Design review of a nanobody against a Clostridium manihotivorum peptidoglycan-binding protein

The target is a peptidoglycan-binding protein from Clostridium manihotivorum, or possibly one domain of it, with this sequence: MTPQFVDWSTSASTIIARGGVIQKGDQGLSVRQVQIALNNYGHYGLSTDGIFGTATENAVRQFQFADPNIVQVDGIVGSESWNVLQNYL

The binder is a 113-residue nanobody that starts as: QVQLQESGGGLVQAGGSLRLSCAASGNPVSLFDVGWYRQAPGKEREFVAAILRDGLLLYADSVKGRFTISRDNAKNTVYLQMNSLKPEDTAVYYCASKSHGYWGQGTQVTVSS

Computed backbone of the complex, before any changes:
Amino acid sequence: MTPQFVDWSTSASTIIARGGVIQKGDQGLSVRQVQIALNNYGHYGLSTDGIFGTATENAVRQFQFADPNIVQVDGIVGSESWNVLQNYL
Amino acid sequence: QVQLQESGGGLVQAGGSLRLSCAASGNPVSLFDVGWYRQAPGKEREFVAAILRDGLLLYADSVKGRFTISRDNAKNTVYLQMNSLKPEDTAVYYCASKSHGYWGQGTQVTVSS
């Protein structure tokens, strides 16, 4: 594994604006922002450690199922999910 | 396309158990992400539990450890087993699919203290 999975300087909004996604295996600022937003959205009790592991993936799927404006339940934070979650930072 | 119909609600004492059923028709239920929502009087609708088509199970924190969702493909039915029921579990429970948004009449669950 290379250090490009670790990025503590690039925000979730910037990653999404560049057409990227935030998903299991990622580490850094964007993941921490996702974790904070998820906890505020649905009280999932995530550690906001910036490590996108299984717990974070499961919380993303719970959020994606629960929110009526989200179609895809895949555990991956793309623009659809971030458009909702960014309001919960 | 799948049609969903919920049943199994009723009145139960606190600490008791109840099993809700969500019977699917039209297509195999295993082709869809299916779950339960609930709505108590004066409250917003909230997510309870879901079983995804790949078999992943999702639970709201408020029900984790007490409720179990399962799928019986032979009966084309999703079940919600509700144990250790509390008065705050009182609500109308709705079965829903993400793709179909079915929010029919629901089934009333009332937990007496």

The site on the target combines the helical residues Asn58, Arg61, Gln62, Gln64, Phe65 and Ala66 with the loop residues His43, Tyr44, Asp67, Pro68, Ile70, Val71 and Val73. Numbering runs sequentially along each chain and follows no antibody scheme. All structures and binding effects here are computed and would need confirming by experiment.

Each round makes replacements in the baseline, the best binder so far. The first baseline is the starting design, which has no dependable modelled placement on the target.

Round 1 makes Leu52→Ile and Tyr59→Trp in the binder's CDR2. Engineered into the baseline, the pair is predicted to loosen binding. One replacement moves a branch closer to the backbone and the other enlarges an aromatic ring, but neither design docks reliably, so contacts cannot explain the loss. Both are dropped.

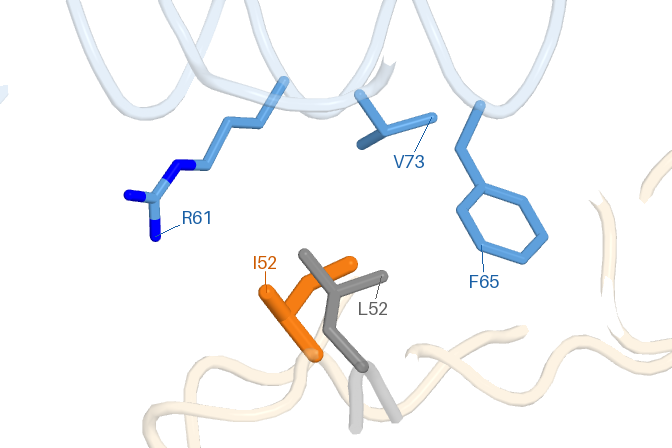
Leu52→Ile is shown with the old side chain in gray, the new one in orange, and target Arg61, Phe65 and Val73 in blue. Dashes in these pictures mark polar contacts in a single prediction; some don't hold up in repeat predictions, and the text doesn't count them.

If you make Leu58→Met in CDR2, as round 2 does, predicted binding stays about where it was. The binder now takes a definite position, with the flexible methionine lying against target Gln62 and Phe65. That packing brings no clear advantage, and the starting design remains the baseline.

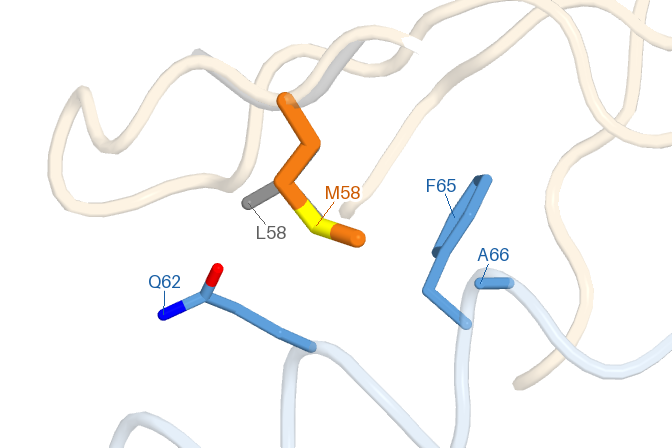
Leu58→Met is shown with target Gln62, Phe65 and Ala66, the old binder laid onto the new pose.

Round 3 pairs Phe32→Tyr in CDR1 with Leu58→His. For this binder, modelled association with the target is strongly favored over the baseline. His58 hydrogen-bonds to target Tyr44 and rests against both Tyr44 and Gln62, while binder Tyr32 makes no lasting contact. Histidine offers a flat ring with polar nitrogens, which leucine and methionine lack, and this may suit its partly polar neighbors. Neither replacement is tested alone, however, so the gain belongs to the pair, and both carry forward.

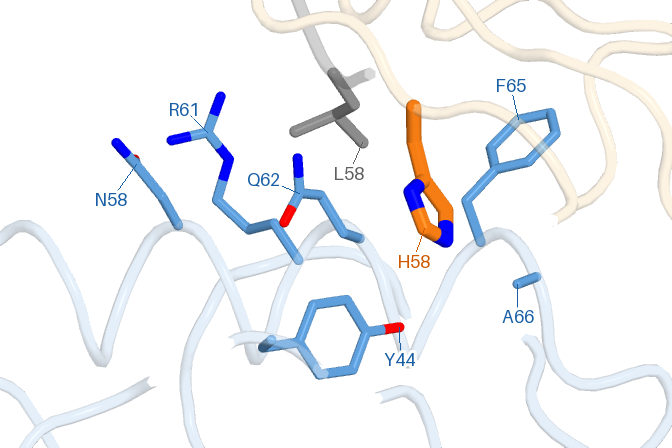
Leu58→His is shown among target Tyr44, Asn58, Arg61, Gln62, Phe65 and Ala66.

If Ala96→Leu is engineered into CDR3 in round 4, the target is expected to find the binder a tighter partner. Both side chains only graze target Phe65, and the differences appear elsewhere. Binder Tyr37 gains a hydrogen bond to the backbone of target Ala66 and packing against Pro68. Binder Lys98 gains contact with target Val73, while binder Ser99 loses its hydrogen bond to the backbone of target Val71. The larger leucine may act indirectly, by adjusting how the binder sits. It joins the baseline.

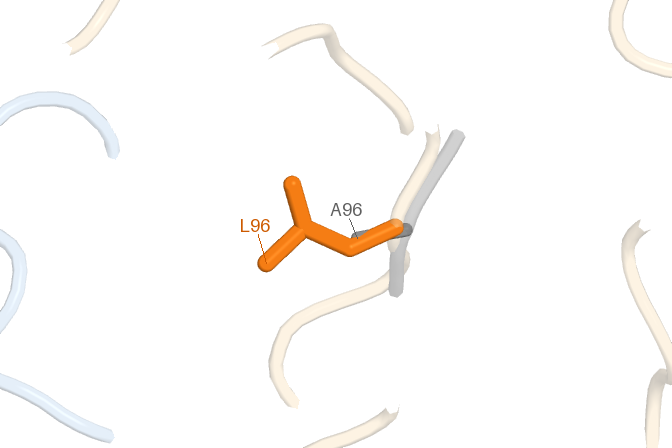
Ala96→Leu is shown with no target residue close enough to be drawn.

Round 5 assesses Leu52→Pro, Leu56→Ile and Leu96→Ile together, and predicted binding is far weaker than the baseline's. Leu52 had covered target Arg61 and Phe65, and Leu56 had met target Asn58 and Gln62, but the variant finds no settled position. Proline restricts the backbone and could distort CDR2, though its effect cannot be separated from those of the isoleucines. None is kept.

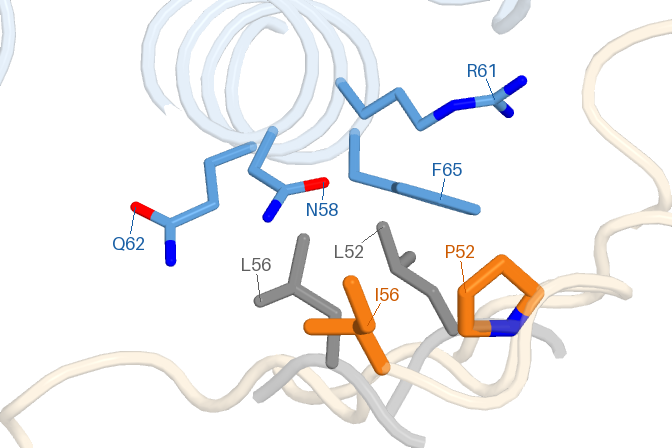
Leu56→Ile and Leu52→Pro are shown with target Asn58, Arg61, Gln62 and Phe65.

Round 6 brings Gly35→Asp in CDR1 and Arg53→Glu in CDR2. Built into the baseline, they sharply loosen computed binding. Gly35 had lightly brushed target Phe65, as Arg53 had target Val73, and the modelled complex now becomes uncertain. A carboxylate beside a hydrophobic ring is plausibly costly, although the charge reversal at 53 may also contribute. The baseline stands.

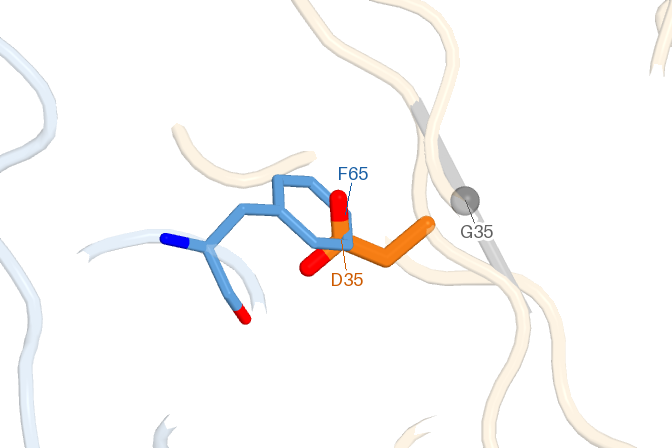
Gly35→Asp is shown beside target Phe65, with the variant laid onto the earlier pose.

If you make Gly35→Leu and Lys98→Leu, as in round 7, predicted binding falls steeply. Lys98 had hydrogen-bonded to the backbone of target Gln64, Phe65, Asp67 and Ile70 while lying against Phe65 and Val73. An ammonium group suits the carbonyl oxygens exposed where a helix ends and turns into a loop, and a leucine side chain cannot bond to them. Bulk at 35 may add to the damage. The variant has no reliable placement and is discarded.

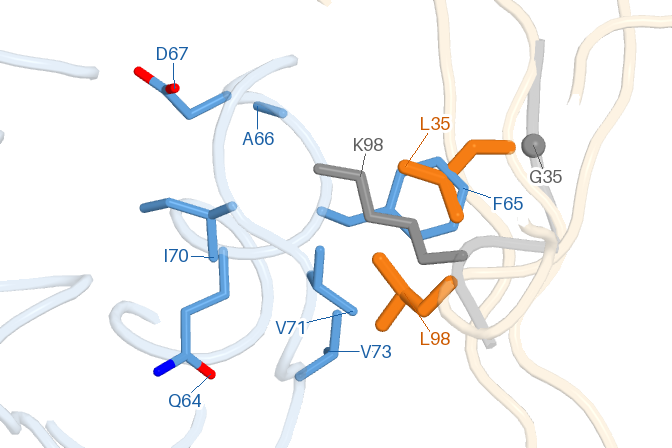
Lys98→Leu and Gly35→Leu are overlaid on the earlier pose with target Gln64, Phe65, Ala66, Asp67, Ile70, Val71 and Val73.

For the round 8 binder, carrying Ala50→Val in CDR2, modelled association is strongly disfavored relative to the baseline. Valine contacts target Phe65 as alanine did, and binder Leu96 now presses on that ring too. However, binder Asp33 and Leu52 lose their packing against Phe65, and Leu56 loses target Gln62. The added methyl groups seem to disturb the fit of the surrounding side chains, so the baseline keeps alanine.

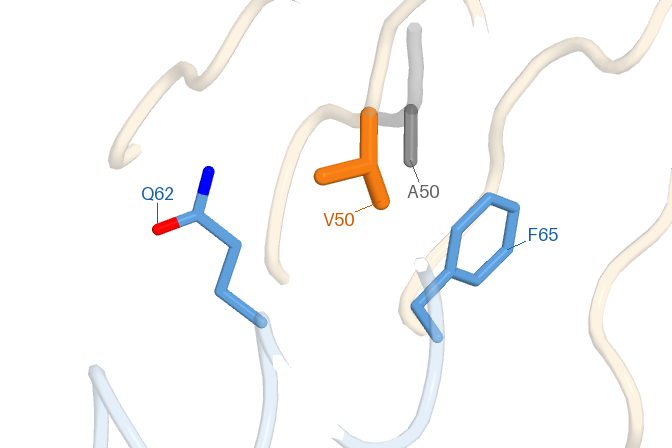
Ala50→Val is shown with target Gln62 and Phe65.

If round 9's Gly35→Arg, Leu56→Ser and Leu96→Gly are introduced, the target is expected to find a much looser partner. No convincing docked arrangement remains. Arginine may crowd the space next to target Phe65, serine offers little of leucine's surface to target Asn58 and Gln62, and glycine removes the side chain that helped in round 4. Any of these could be responsible, and all are dropped.

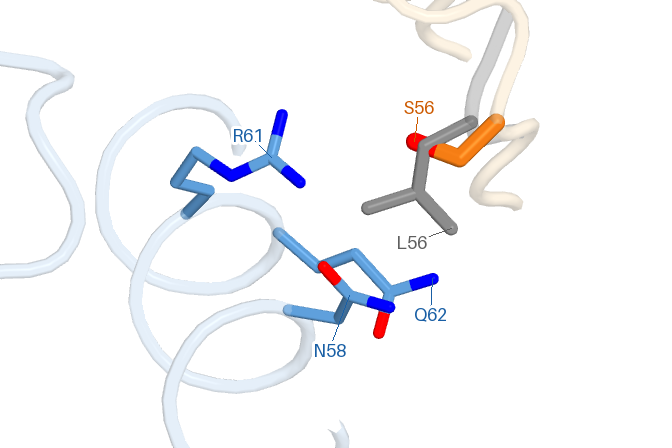
Leu56→Ser is overlaid on the earlier pose with target Asn58, Arg61 and Gln62.

The variant assessed in round 10 carries Leu52→Trp, His58→Val and Lys98→Met, and its computed binding is far weaker than the baseline's. Its position on the target is unresolved. Methionine approaches lysine's length but cannot replace its hydrogen bonds to the target backbone, and valine cannot bond to target Tyr44. Tryptophan may also be too large beside target Arg61 and Phe65. The baseline is unchanged.

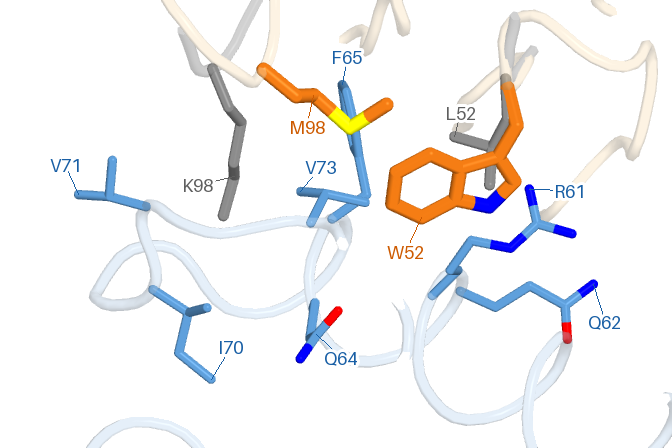
Lys98→Met and Leu52→Trp are overlaid on the earlier pose with target Arg61, Gln62, Gln64, Phe65, Ile70, Val71 and Val73.

Round 11 combines His58→Leu, Leu96→Lys and Lys98→Ile. Placed in the baseline, they are predicted to loosen binding greatly. The side chains that bonded to target Tyr44 and to the backbone around the helix end are again removed, and the binder no longer docks dependably. A lysine at 96 apparently cannot stand in for the one at 98, at least in this combination. Nothing carries forward.

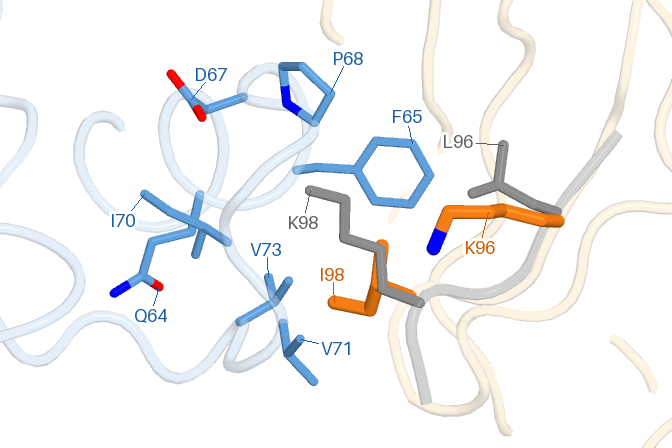
Lys98→Ile and Leu96→Lys are overlaid on the earlier pose with target Gln64, Phe65, Asp67, Pro68, Ile70, Val71 and Val73.

If you make Val29→Ile, Ala50→Val and Leu52→Phe, as round 12 does, predicted binding goes up. Phe52 keeps leucine's contacts with target Arg61 and Phe65 and adds Gln62. Position 50 still meets Phe65, while position 29 in CDR1 has no steady contact before or after. The valine that was strongly unfavorable alone in round 8 is thus accommodated here. Perhaps the broad, flat Phe52 ring maintains packing that leucine loses beside Val50, though no variant isolates this and Ile29 could act indirectly. All three enter the baseline.

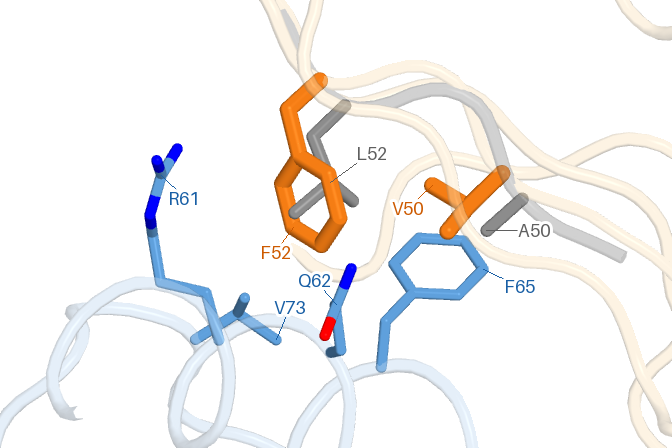
Leu52→Phe and Ala50→Val are shown with target Arg61, Gln62, Phe65 and Val73.

For the binder carrying Gly35→Glu in round 13, computed association is heavily disfavored relative to the baseline. Glycine had sat just within reach of target Phe65, and with glutamate there the complex loses its defined arrangement. This round isolates position 35. Together with the aspartate, leucine and arginine variants, it suggests a shortage of room whatever the charge, although those came with other replacements. Glycine stays.

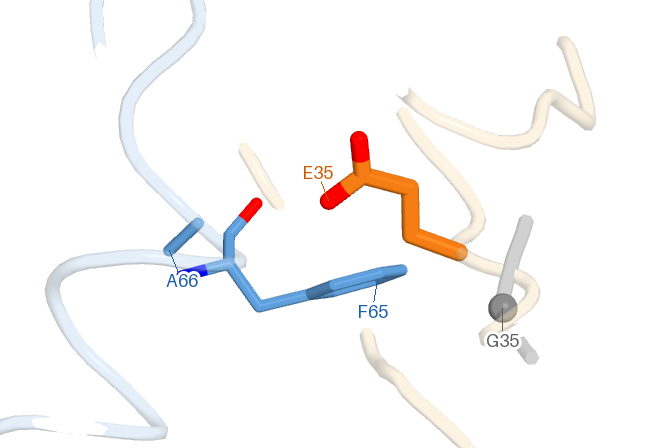
Gly35→Glu is shown with target Phe65 and Ala66.

If Phe52→Leu, Leu56→Gln and Lys98→Ile are engineered in for round 14, the target is predicted to find the binder a far looser partner. The variant cannot be placed with any certainty. It gives up the ring against target Arg61, Gln62 and Phe65, puts a polar amide where leucine met Asn58 and Gln62, and removes lysine's bonds to the target backbone. These costs cannot be separated, and the set is rejected.

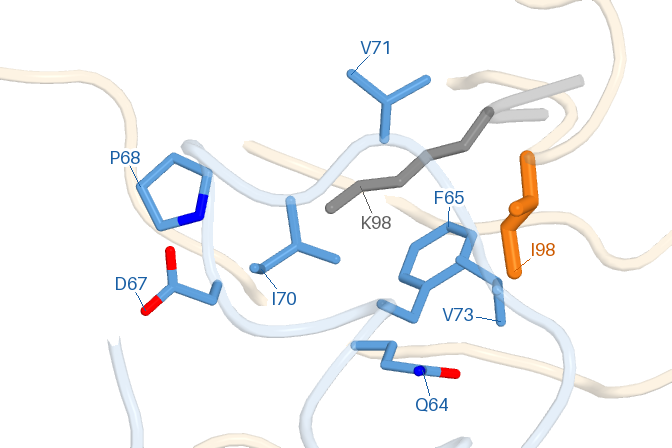
Lys98→Ile is overlaid on the earlier pose with target Gln64, Phe65, Asp67, Pro68, Ile70, Val71 and Val73.

Round 15 assesses Asp33→Thr in CDR1 with Leu57→Phe in CDR2, and modelled binding is much weaker than the baseline's. Thr33 settles against target Phe65, where aspartate had only skimmed Phe65 and Val73. But the backbone hydrogen bond from binder Leu57 to target Gln62 gives way to a glancing contact, Leu56 loses Gln62, and Lys98 loses target Val73. As in round 8, new packing against Phe65 appears not to repay the losses around it. Neither replacement is kept.

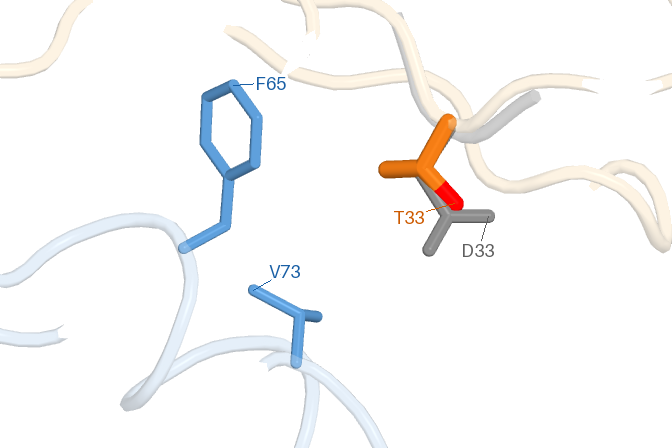
Asp33→Thr is shown with target Phe65 and Val73.

Round 16 makes Phe52→Leu and Leu56→Val. Engineered into the baseline, the pair greatly loosens predicted binding. Leu52 touches target Asn58, Arg61 and Gln62 but misses Phe65, and the shorter Val56 hardly reaches Asn58 and Gln62. Binder Asp54 trades its salt bridge with target Arg61 for a hydrogen bond to Asn58. Binder Asp33 pairs with Arg61 instead, while binder Arg53 brings a like charge close to it, and Leu57 loses its backbone bond to Gln62. The smaller side chains seem to let CDR2 slip along the helix, and the baseline is retained.

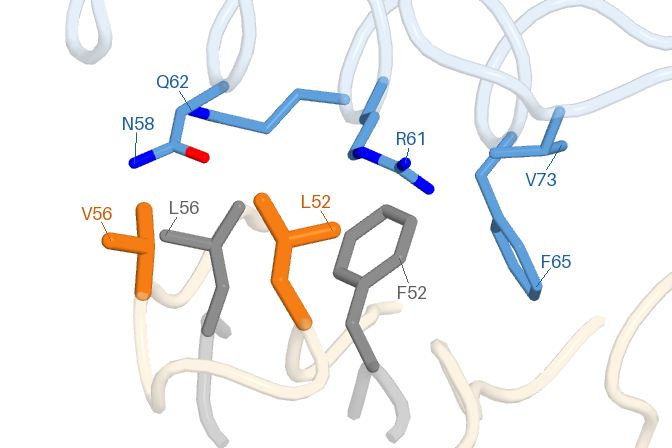
Phe52→Leu and Leu56→Val are shown with target Asn58, Arg61, Gln62, Phe65 and Val73.

The best design overall is the one from round 12, which is predicted to bind far better than the start and has a confidently modelled interface. It carries Val29→Ile, Phe32→Tyr, Ala50→Val, Leu52→Phe, Leu58→His and Ala96→Leu, giving: QVQLQESGGGLVQAGGSLRLSCAASGNPISLYDVGWYRQAPGKEREFVAVIFRDGLLHYADSVKGRFTISRDNAKNTVYLQMNSLKPEDTAVYYCLSKSHGYWGQGTQVTVSS

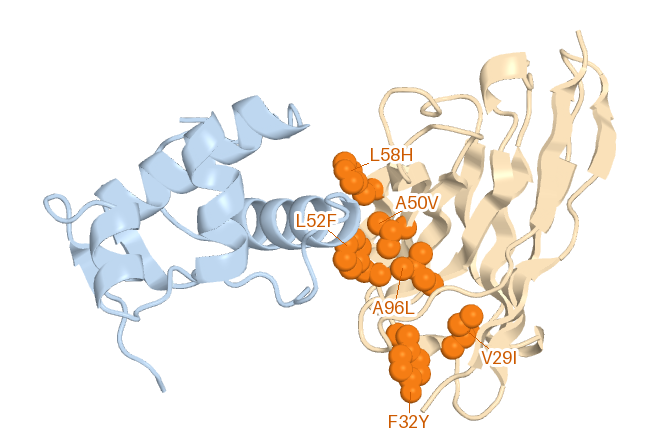
The whole final complex is shown with the target in pale blue, the binder in pale orange, and side chains that differ from the start as orange spheres.

The predictions favor a binder that surrounds target Phe65 with aromatic and small hydrophobic side chains: framework Tyr37 and Phe47, with Val50 and Phe52 from CDR2. Polar contacts border this patch. Binder Lys98 and Tyr37 bond to the target backbone around the helix end, Asp54 pairs with target Arg61, and the Leu57 backbone bonds to target Gln62. Histidine is the favored residue at binder position 58, where it lies against target Tyr44 and Gln62, although its earlier hydrogen bond is absent from the final model. Leucine is favored at 56 for its reach to the helix, and at 96 for an apparently indirect benefit.

The predictions argue against putting a large or charged side chain in place of binder Gly35, shrinking positions 52 and 56 together, or using Val50 without its round 12 companions. They also disfavor every variant with a hydrophobic residue in place of Lys98, though each includes other replacements. Extra packing against target Phe65 is not favored when it costs the contacts around that ring.